A nanobody against a Bacillota peptidase A2 domain-containing protein

The starting design was a 116-residue nanobody modelled against a peptidase A2 domain-containing protein from Bacillota, whose sequence here may be a single domain. Every structure and outcome below was computed, and none was measured. Residues are numbered sequentially along each chain, without an antibody numbering scheme.

Target: MNLKLKYGLPFTTVVLTHKGKSLSFDNFLIDTGSASTIIAAEIAVELGLGPEPLDVIRKIRGVGGTEYVYEKHISKIQLGTKKLTQFKIQIGDMDYGFEIDGILGMDYLMKSKVVIDLENMILV

Starting nanobody: EVQLVESGGGLVQPGRSLTLSCAASGFDVSNYVVGWYRQAPGKQRELVAAIFRRITNYADSVKGRFTISRDNAKNSIYLQMNSLRPEDTALYYCAANLGDEPSLYWGQGTQVTVSS

The two are predicted to dock like this:
């Protein structure tokens, strides 16, 4: 699985599946500094994961201040051959000043047992 | 105190339009998922539309006909209902989840009746 360096940061392709609809997204940031996996709201709505008042809201405190996200369980999230089902994701605005589809955080990276090889720019 | 107050319901003919309003107090609507549910007689309460920041979500049965919007200065959300059908007849509720409570906050509802 290849990493692409964009803006000095490692990006990869993720396949998201919810209730039978699968879409591939090329702008997922690998972020070991995030505890949670976060999906851009625009792509979440496309997958049928739009906001509902029953959704749990979380307040996330980052370097740029406080952010609010809603939580969903996605049917499947897949990085190459590594897939997790019924995985809890957070959904919110991705205002990073560049195009981003989402962030693969430590929750996904640990559960999927991925190895990040920055010398060869690959995930194993 | 958290309050949600709906208004704008009424009796209208099929094909006409209505705008529902929900005035919120006790929290900032811009930071939460806020939306509209409806309950027809003998039916379960169902999501109609929701808004979170700039992102909207619609039930399939209302897509293209209904539009949810938010006015942060008035701390209110709105539901513009166009091309109304008899099947849209229901009690419409504004609702929000504030994150620290297990239950939704609900208004008392506003009745929309679509009939000839």
């Amino acid at each position: 699985m290849n990493l692409k360096l964009k803006y000095g940061l490692p990006f990869t392709t993720v396949v998201l599946t919810h209730k039978g609809k699968s879409l591939s997204f090329d702008n997922f940031l690998i972020d070991t500094g995030s505890a949670s996996t976060i999906i851009a709201a625009e792509i979440a709505v496309e997958l049928g994961l739009g906001p509902e008042p029953l959704d749990v809201i979380r307040k996330i405190r980052g370097v740029g201040g406080t952010e609010y996200v809603y939580e969903k369980h996605i049917s499947k999230i897949q990085l190459g051959t590594k897939k997790l089902t019924q995985f809890k994701i957070q959904i919110g605005d991705m205002d990073y000043g560049f195009e981003i589809d989402g962030i693969l955080g430590m929750d996904y990276l640990m559960k999927s047992k991925v190895v990040i090889d920055l010398e060869n720019m690959i995930l194993v | 105190e958290v309050q949600l107050v709906e208004s704008g319901g009424g009796l209208v003919q099929p094909g006409r339009s209505l705008t529902l309003s929900c005035a919120a107090s006790g929290f900032d609507v811009s930071n939460y998922v806020v939306g509209w549910y409806r309950q027809a007689p003998g039916k379960q309460r169902e999501l109609v539309a929701a808004i979170f920041r700039r992102i909207t979500n619609y039930a399939d049965s209302v897509k293209g006909r209904f539009t949810i919007s938010r006015d942060n200065a008035k701390n209110s959300i709105y539901l513009q209902m166009n091309s109304l059908r008899p099947e849209d007849t229901a009690l419409y509720y504004c609702a929000a989840n504030l994150g620290d409570e297990p239950s939704l906050y609900w208004g008392q509802g506003t009745q929309v009746t679509v009939s000839s």

The nanobody sat over the target loop running from Gly50 to Val56. Binder Val33, Tyr37, Leu47, Ala50 and Leu104 surrounded target Pro53, while binder Asn57 and Asn97 hydrogen-bonded to the loop's backbone at Pro51 and Asp55, respectively. Binder Asn31 and Phe52 lay against the target strand carrying Tyr68, and binder Ile55 reached a target helix at Ala41 and Glu42. All swaps were made in the binder, and each trial was built on and compared with the best design so far, called the working design.

Trial 1 combined Asn31→Gln with Asn57→Leu and ranked lower. Position 31 still touched target Tyr68, but the leucine in CDR2 kept only target Gly50, losing both the contact and the hydrogen bond with Pro51. A leucine side chain cannot bond to exposed backbone, which may explain the decline.

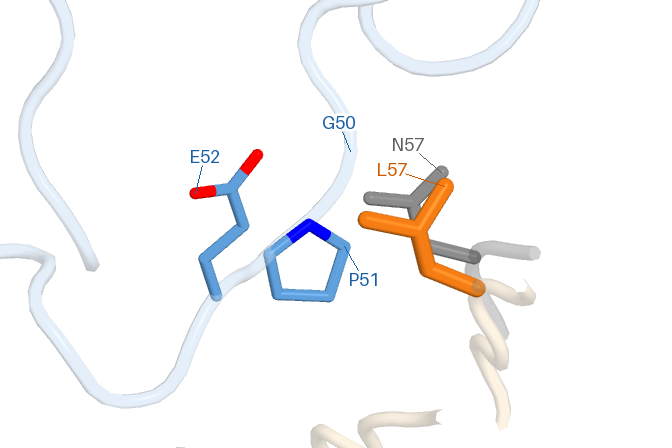
Asn57→Leu is shown with the old side chain in gray, the new one in orange and target Gly50, Pro51 and Glu52 in blue. Dashes in these pictures mark polar contacts in a single prediction; the text goes by what most predictions agree on, which may be fewer bonds.

In trial 2, Gly35→Met and Ala95→Val were predicted to be damaging. Both small residues had only grazed target Pro53, and the variant could not be placed reliably on the target. Crowding near the proline was possible, but there were no new contacts to examine.

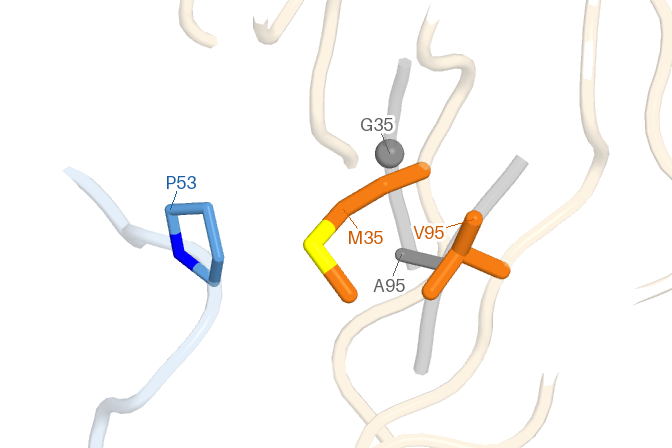
Gly35→Met and Ala95→Val are shown beside target Pro53.

Trial 3, Arg53→Lys with Asn57→Ser, left the ranking about level. Where the arginine had brushed target Tyr68 and Asp93, lysine formed a salt bridge with Glu67 and bonded to the Tyr68 backbone. Serine, unlike leucine earlier, preserved the hydrogen bond to target Pro51, suggesting that a small polar side chain suited binder position 57.

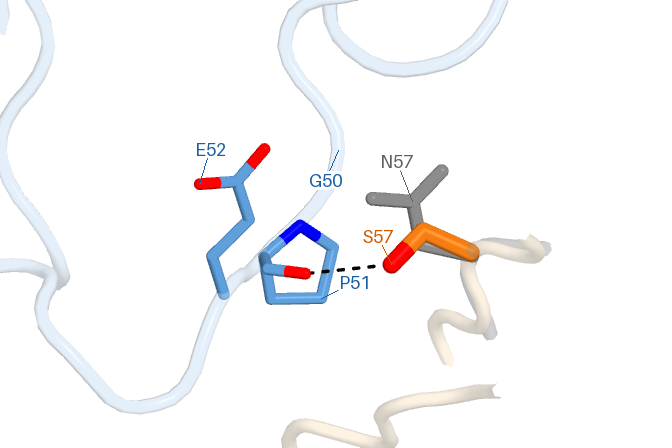
Asn57→Ser is shown with target Gly50, Pro51 and Glu52.

Ile55→Asn and Ala95→Thr, in trial 4, were predicted to be tolerated, though they were not kept. The asparagine traded contact with target Glu42 for a hydrogen bond to Asp93, and binder Arg54 gained a salt bridge to target Asp95. The threonine stayed at the edge of target Pro53. The polar gains may have offset the lost packing.

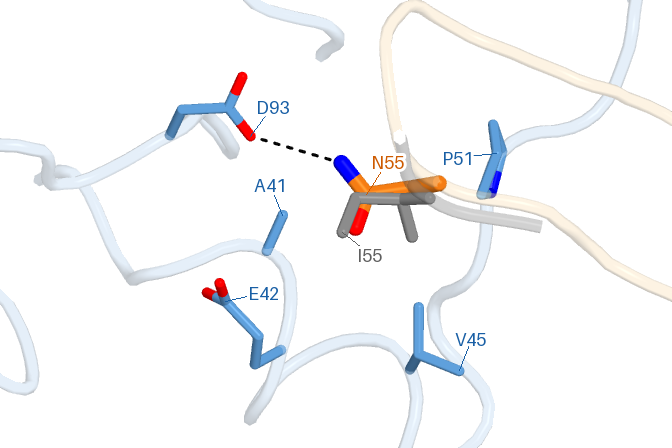
Ile55→Asn appears among target Ala41, Glu42, Pro51 and Asp93.

Trial 5 made three CDR2 swaps, Ala50→Val, Phe52→Ile and Arg53→Asn, and ranked lower. The valine touched more of the target loop and the asparagine bonded to the backbone of target Tyr68. However, the isoleucine gave up target Tyr68 and Val69 while gaining Ile57, and binder Val33 lost target Pro51 and Glu52. The broad aromatic ring probably spanned loop and strand better, although its effect was not isolated.

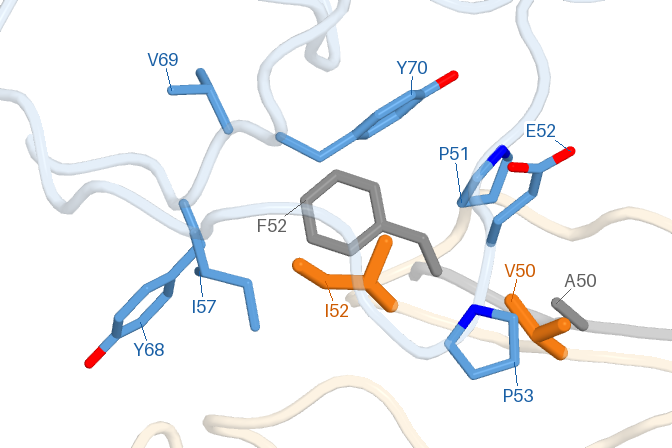
Phe52→Ile and Ala50→Val are shown with target Pro51 to Pro53, Ile57 and Tyr68 to Tyr70.

With Ala95→Met and Asn97→Glu, trial 6 ranked far lower. No dependable binding arrangement emerged. A charged glutamate cannot donate a hydrogen bond, as the asparagine may have done to the backbone of target Asp55, and it would face an acidic loop. The bulky methionine could also have been responsible.

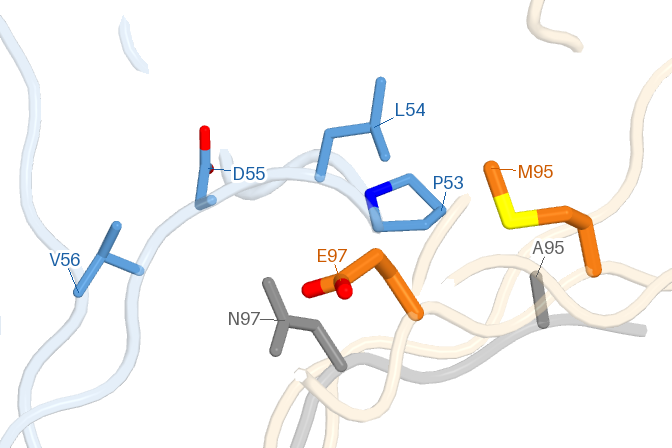
Asn97→Glu and Ala95→Met appear beside target Pro53 to Val56.

Trial 7 paired Asn31→Ile with Val33→Ala in CDR1 and ranked higher. The isoleucine kept the contact with target Tyr68, plausibly offering its ring a better nonpolar partner. The alanine only skimmed a surface that valine had pressed against, but its neighbours adjusted: binder Tyr37 bonded to target Glu52, binder Ala50 shifted from target Pro53 to Glu52, and binder Ala95 settled against that proline. Neither swap could be credited alone, and both entered the working design.

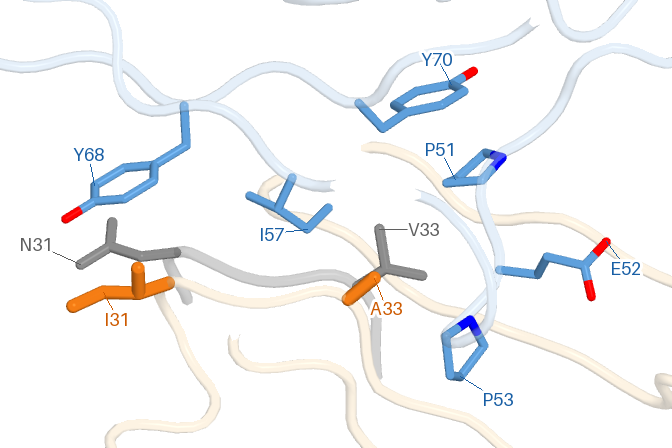
Val33→Ala and Asn31→Ile are shown with target Pro51 to Pro53, Ile57, Tyr68 and Tyr70.

In trial 8, Ala33→Ile, Val34→Leu and Leu104→Arg were predicted to be advantageous. Binder Ile33 lay against target Pro51, Glu52, Pro53, Ile57 and Tyr70, apparently filling a largely nonpolar hollow that alanine had left open. Position 34 remained marginal, and position 104 in CDR3 moved from target Pro53 to Leu54, which arginine's long aliphatic stem could cover. Binder Tyr37 and Ala50 lost their links to target Glu52, while binder Ile55 gained target Glu42. All three swaps joined Ile31 in the working design.

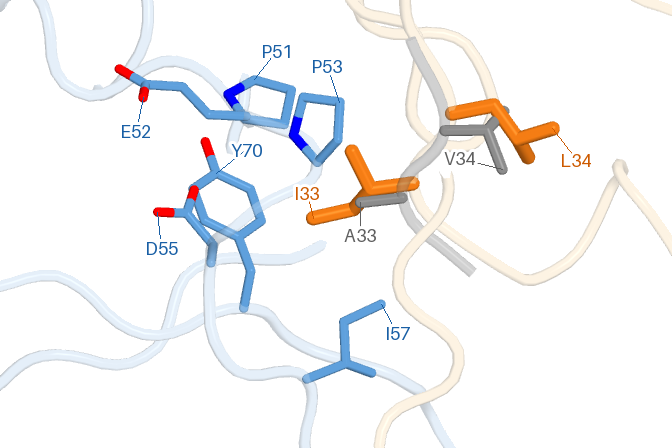
Ala33→Ile and Val34→Leu appear with target Pro51 to Pro53, Ile57 and Tyr70.

Trial 9 applied Ile33→Ala and Arg104→Leu, and the design ranked lower. The alanine withdrew from the hollow, leaving only faint contacts. The leucine touched target Pro53 as well as Leu54, and binder Tyr37 recovered its hydrogen bond, but these gains evidently did not compensate.

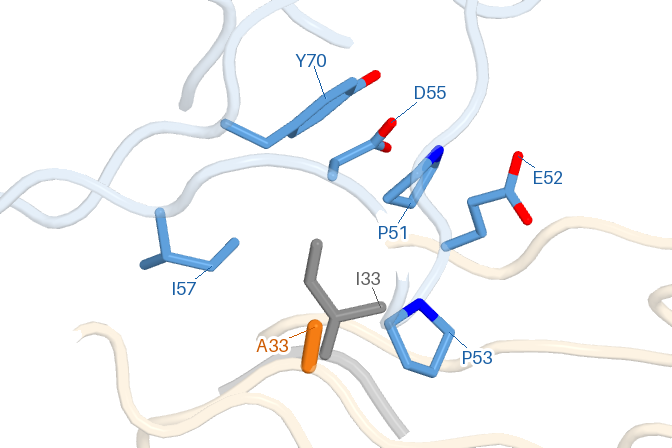
Ile33→Ala is shown with target Pro51 to Pro53, Ile57 and Tyr70.

Tyr32→Met, Ile55→Asn and Asn97→Tyr, in trial 10, were predicted to be severely damaging. The methionine kept target Ile57, but the new asparagine lost the target helix. The tyrosine rested on target Pro53 and Leu54 in place of backbone hydrogen bonds to Pro53 and Asp55, and binder Tyr37 and Trp106 lost target Leu54. Since Ile55→Asn had been tolerated in an earlier background, position 97 was the stronger suspect.

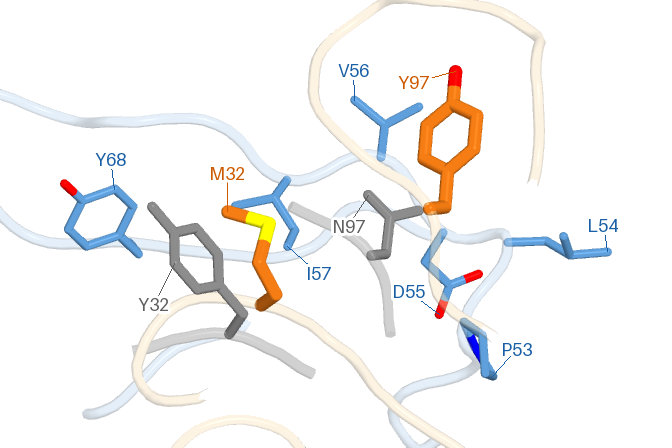
Asn97→Tyr and Tyr32→Met appear with target Pro53 to Ile57 and Tyr68.

Trial 11, Leu34→Val with Arg104→Leu, ranked lower. Position 34 lost its faint touch on target Pro53. Although the leucine added a contact with that proline, binder Tyr37 and Trp106 came away from target Leu54, and binder Ile55 from target Glu42. Arginine may have helped by letting those two framework aromatics sit against the loop.

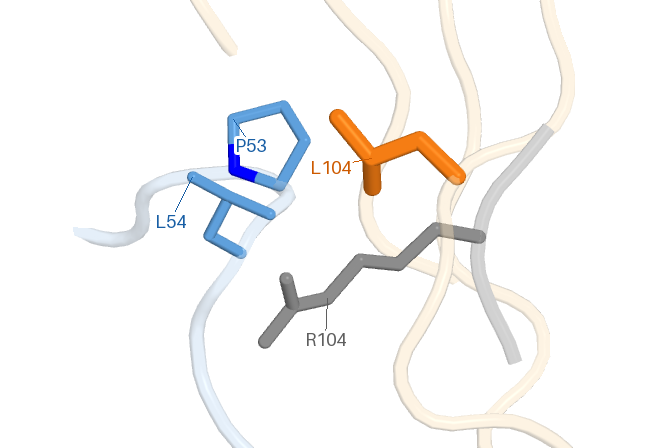
Arg104→Leu is shown beside target Pro53 and Leu54.

Trial 12 brought together Ile33→Val, Leu34→Ile and Arg104→Leu, which were predicted to be damaging. The valine held the loop but fell short of target Tyr70, and position 34 stayed peripheral. The leucine again added target Pro53, while the same supporting contacts with target Leu54 and Glu42 disappeared.

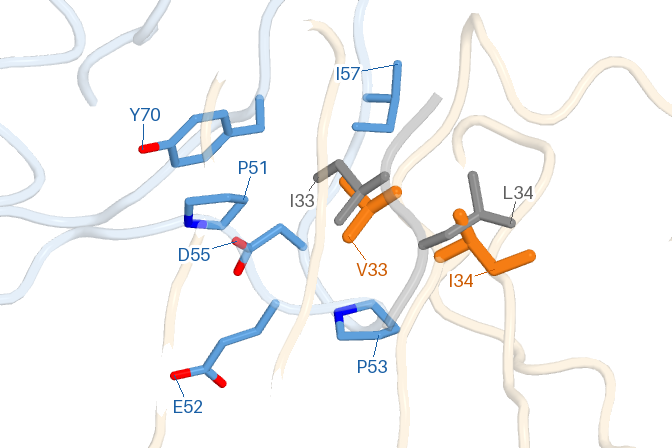
Ile33→Val and Leu34→Ile appear with target Pro51 to Pro53, Ile57 and Tyr70.

Carrying Ile31→Asn, Ile33→Val and Arg104→Leu, trial 13 ranked lower. Position 31 still met target Tyr68, the valine missed Tyr70, and the framework aromatics again lost target Leu54. That loss occurred with binder Leu34 intact, which pointed toward position 104 as its source.

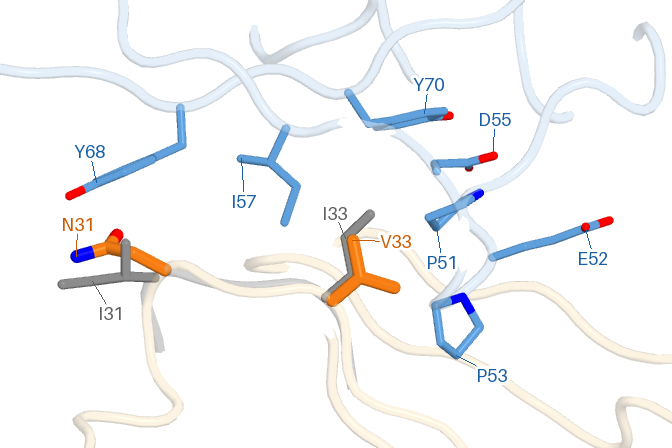
Ile33→Val and Ile31→Asn are shown with target Pro51 to Pro53, Ile57, Tyr68 and Tyr70.

In trial 14, Arg54→Ser, Ile55→Leu and Ala96→Gly made little difference to the ranking and were not adopted. The serine gave up salt bridges to target Glu42 and Asp93, the leucine kept target Ala41 and Pro51 without Glu42, and the glycine only skirted the loop. Binder Asn97 also lost its bond to target Asp55. New contacts from binder Ala50 and Phe52 may have compensated, or the salt bridges may have been worth little in competition with water.

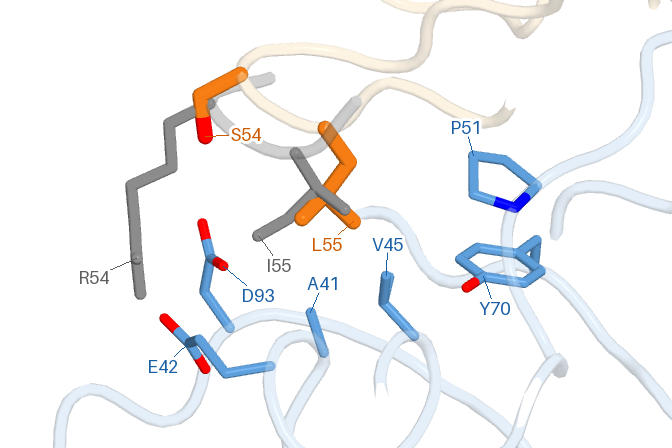
Ile55→Leu and Arg54→Ser appear among target Ala41, Glu42, Pro51 and Asp93.

Trial 15 introduced Arg53→Met, Ile55→Arg and Asn57→Gln and ranked far lower. The modelled complex was too uncertain to yield contacts. In the working design, these positions had respectively supplied salt bridges to target Glu67 and Asp93, packing between helix and loop, and the bond to target Pro51. Disturbing any of these could have contributed.

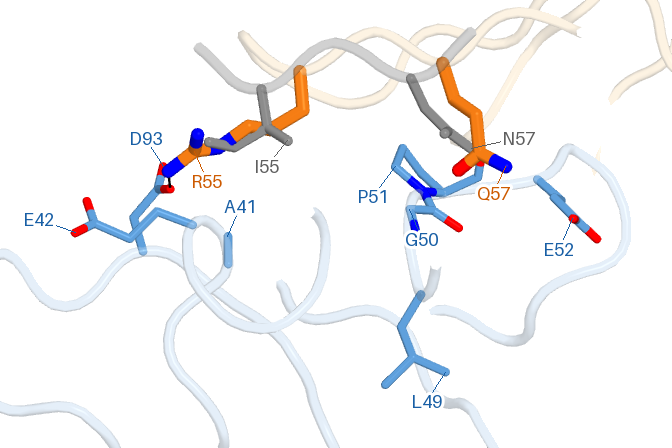
Ile55→Arg and Asn57→Gln are shown with target Ala41, Glu42, Leu49 to Glu52 and Asp93.

For trial 16, Gly35→Leu, Ala50→Val and Arg53→Tyr were predicted to be highly damaging. The tyrosine replaced arginine's salt bridges with a backbone bond to target Tyr68 and a contact with Asp93. The leucine pressed on target Pro53, the valine moved from there to Pro51, and binder Ile33 lost target Pro51, Glu52 and Pro53. Added bulk beneath the loop seemed to have pushed it out of its seat.

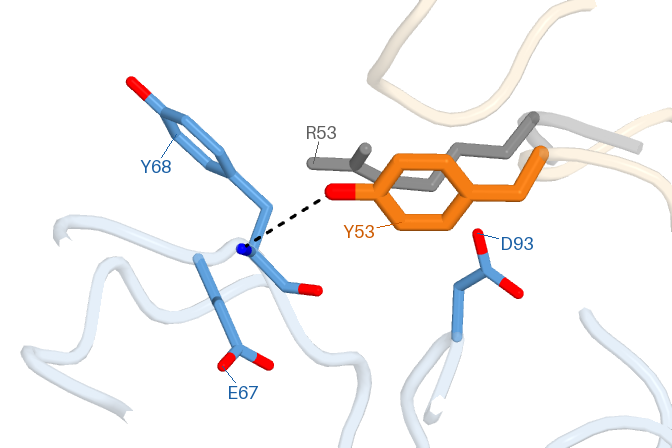
Arg53→Tyr appears beside target Glu67, Tyr68 and Asp93.

Trial 17, Ile33→Ala with Gly99→Thr, ranked lower. The threonine made only glancing contact with target Val56 and Ile57, while the alanine again vacated the hollow. Binder Arg104 was present this time, so the result suggested that filling the hollow mattered in this design, even though binder Ala50 and Phe52 gained contacts.

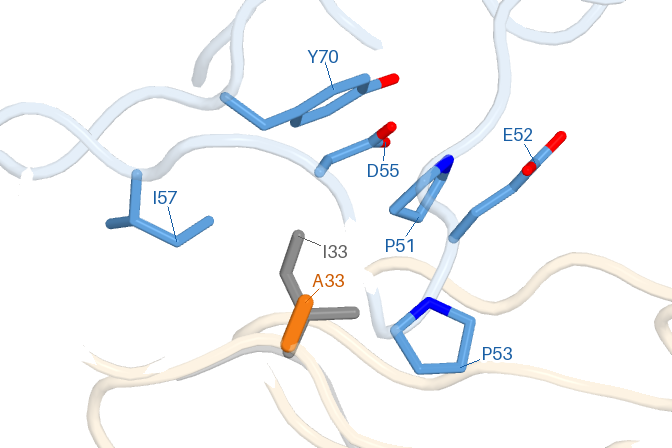
Ile33→Ala is shown with target Pro51 to Pro53, Ile57 and Tyr70.

Ile33→Val and Leu34→Ile, in trial 18, were predicted to be tolerated, and the working design stayed as it was. The valine lost only target Tyr70, position 34 remained marginal, and binder Tyr37 gained a bond to target Glu52. This variant differed from the lower-ranked one in trial 12 solely by retaining Arg104, which isolated a predicted preference for arginine over leucine there.

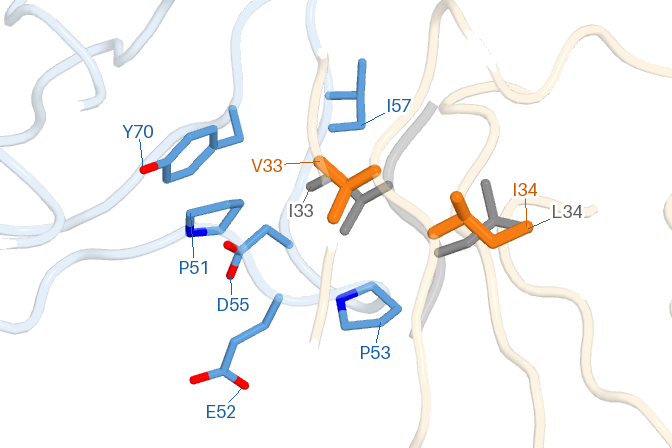
Ile33→Val and Leu34→Ile appear with target Pro51 to Pro53, Ile57 and Tyr70.

Trial 19 combined Ile31→Val, Leu34→Ile and Gly35→Ala and ranked far lower. The valine still met target Tyr68, and position 34 had no lasting contact. The alanine pressed on target Pro53, while binder Ile33 lost that proline and target Tyr70, and binder Tyr37 lost target Leu54. The resemblance to trial 16 suggested that even a methyl group at position 35 displaced the loop.

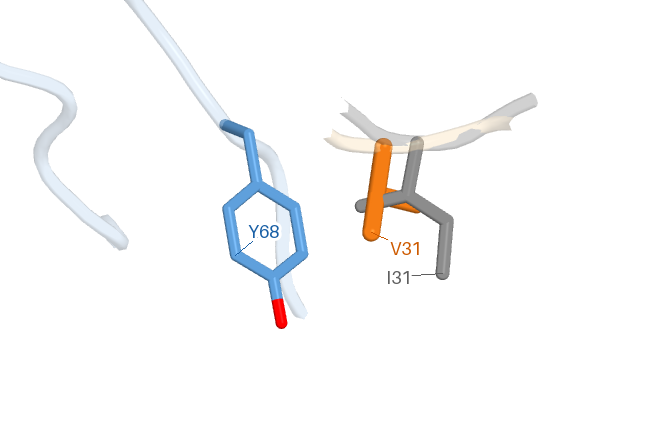
Ile31→Val is shown beside target Tyr68.

The best design overall came from trial 8 and differed from the start by Asn31→Ile, Val33→Ile, Val34→Leu and Leu104→Arg. It ranked far higher than the starting nanobody, and its interface was predicted with moderate confidence.

Final nanobody: EVQLVESGGGLVQPGRSLTLSCAASGFDVSIYILGWYRQAPGKQRELVAAIFRRITNYADSVKGRFTISRDNAKNSIYLQMNSLRPEDTALYYCAANLGDEPSRYWGQGTQVTVSS

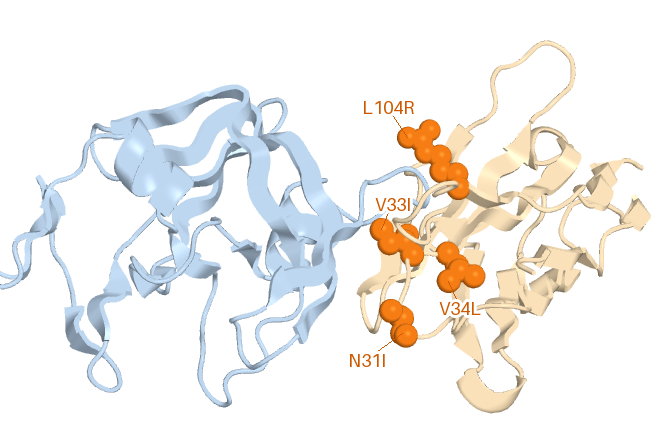
The final complex is shown with the target in pale blue, the binder in pale orange and the side chains that differ from the start as orange spheres.

The predictions favored a binder that cradled the target loop from Pro51 to Leu54 while leaving room for Pro53. On the binder, that meant a branched nonpolar residue at 33, either isoleucine or valine, and arginine rather than leucine at 104, with Tyr37 and Trp106 alongside it on target Leu54. Binder Ile31 and Phe52 covered target Tyr68. The loop's backbone appeared to want compact hydrogen-bonding partners, with asparagine at binder position 97 and asparagine or serine at 57. Binder Arg53 and Arg54 matched nearby target acids, though the latter seemed dispensable, and isoleucine or leucine at 55 suited the edge of the helix. The predictions argued against any side chain at binder Gly35, added bulk at Ala50 or methionine at 95, alanine at 33 in the final background, and loss of the Phe52 ring or the Asn97 amide. These cautions came from combined swaps, so each remained an inference.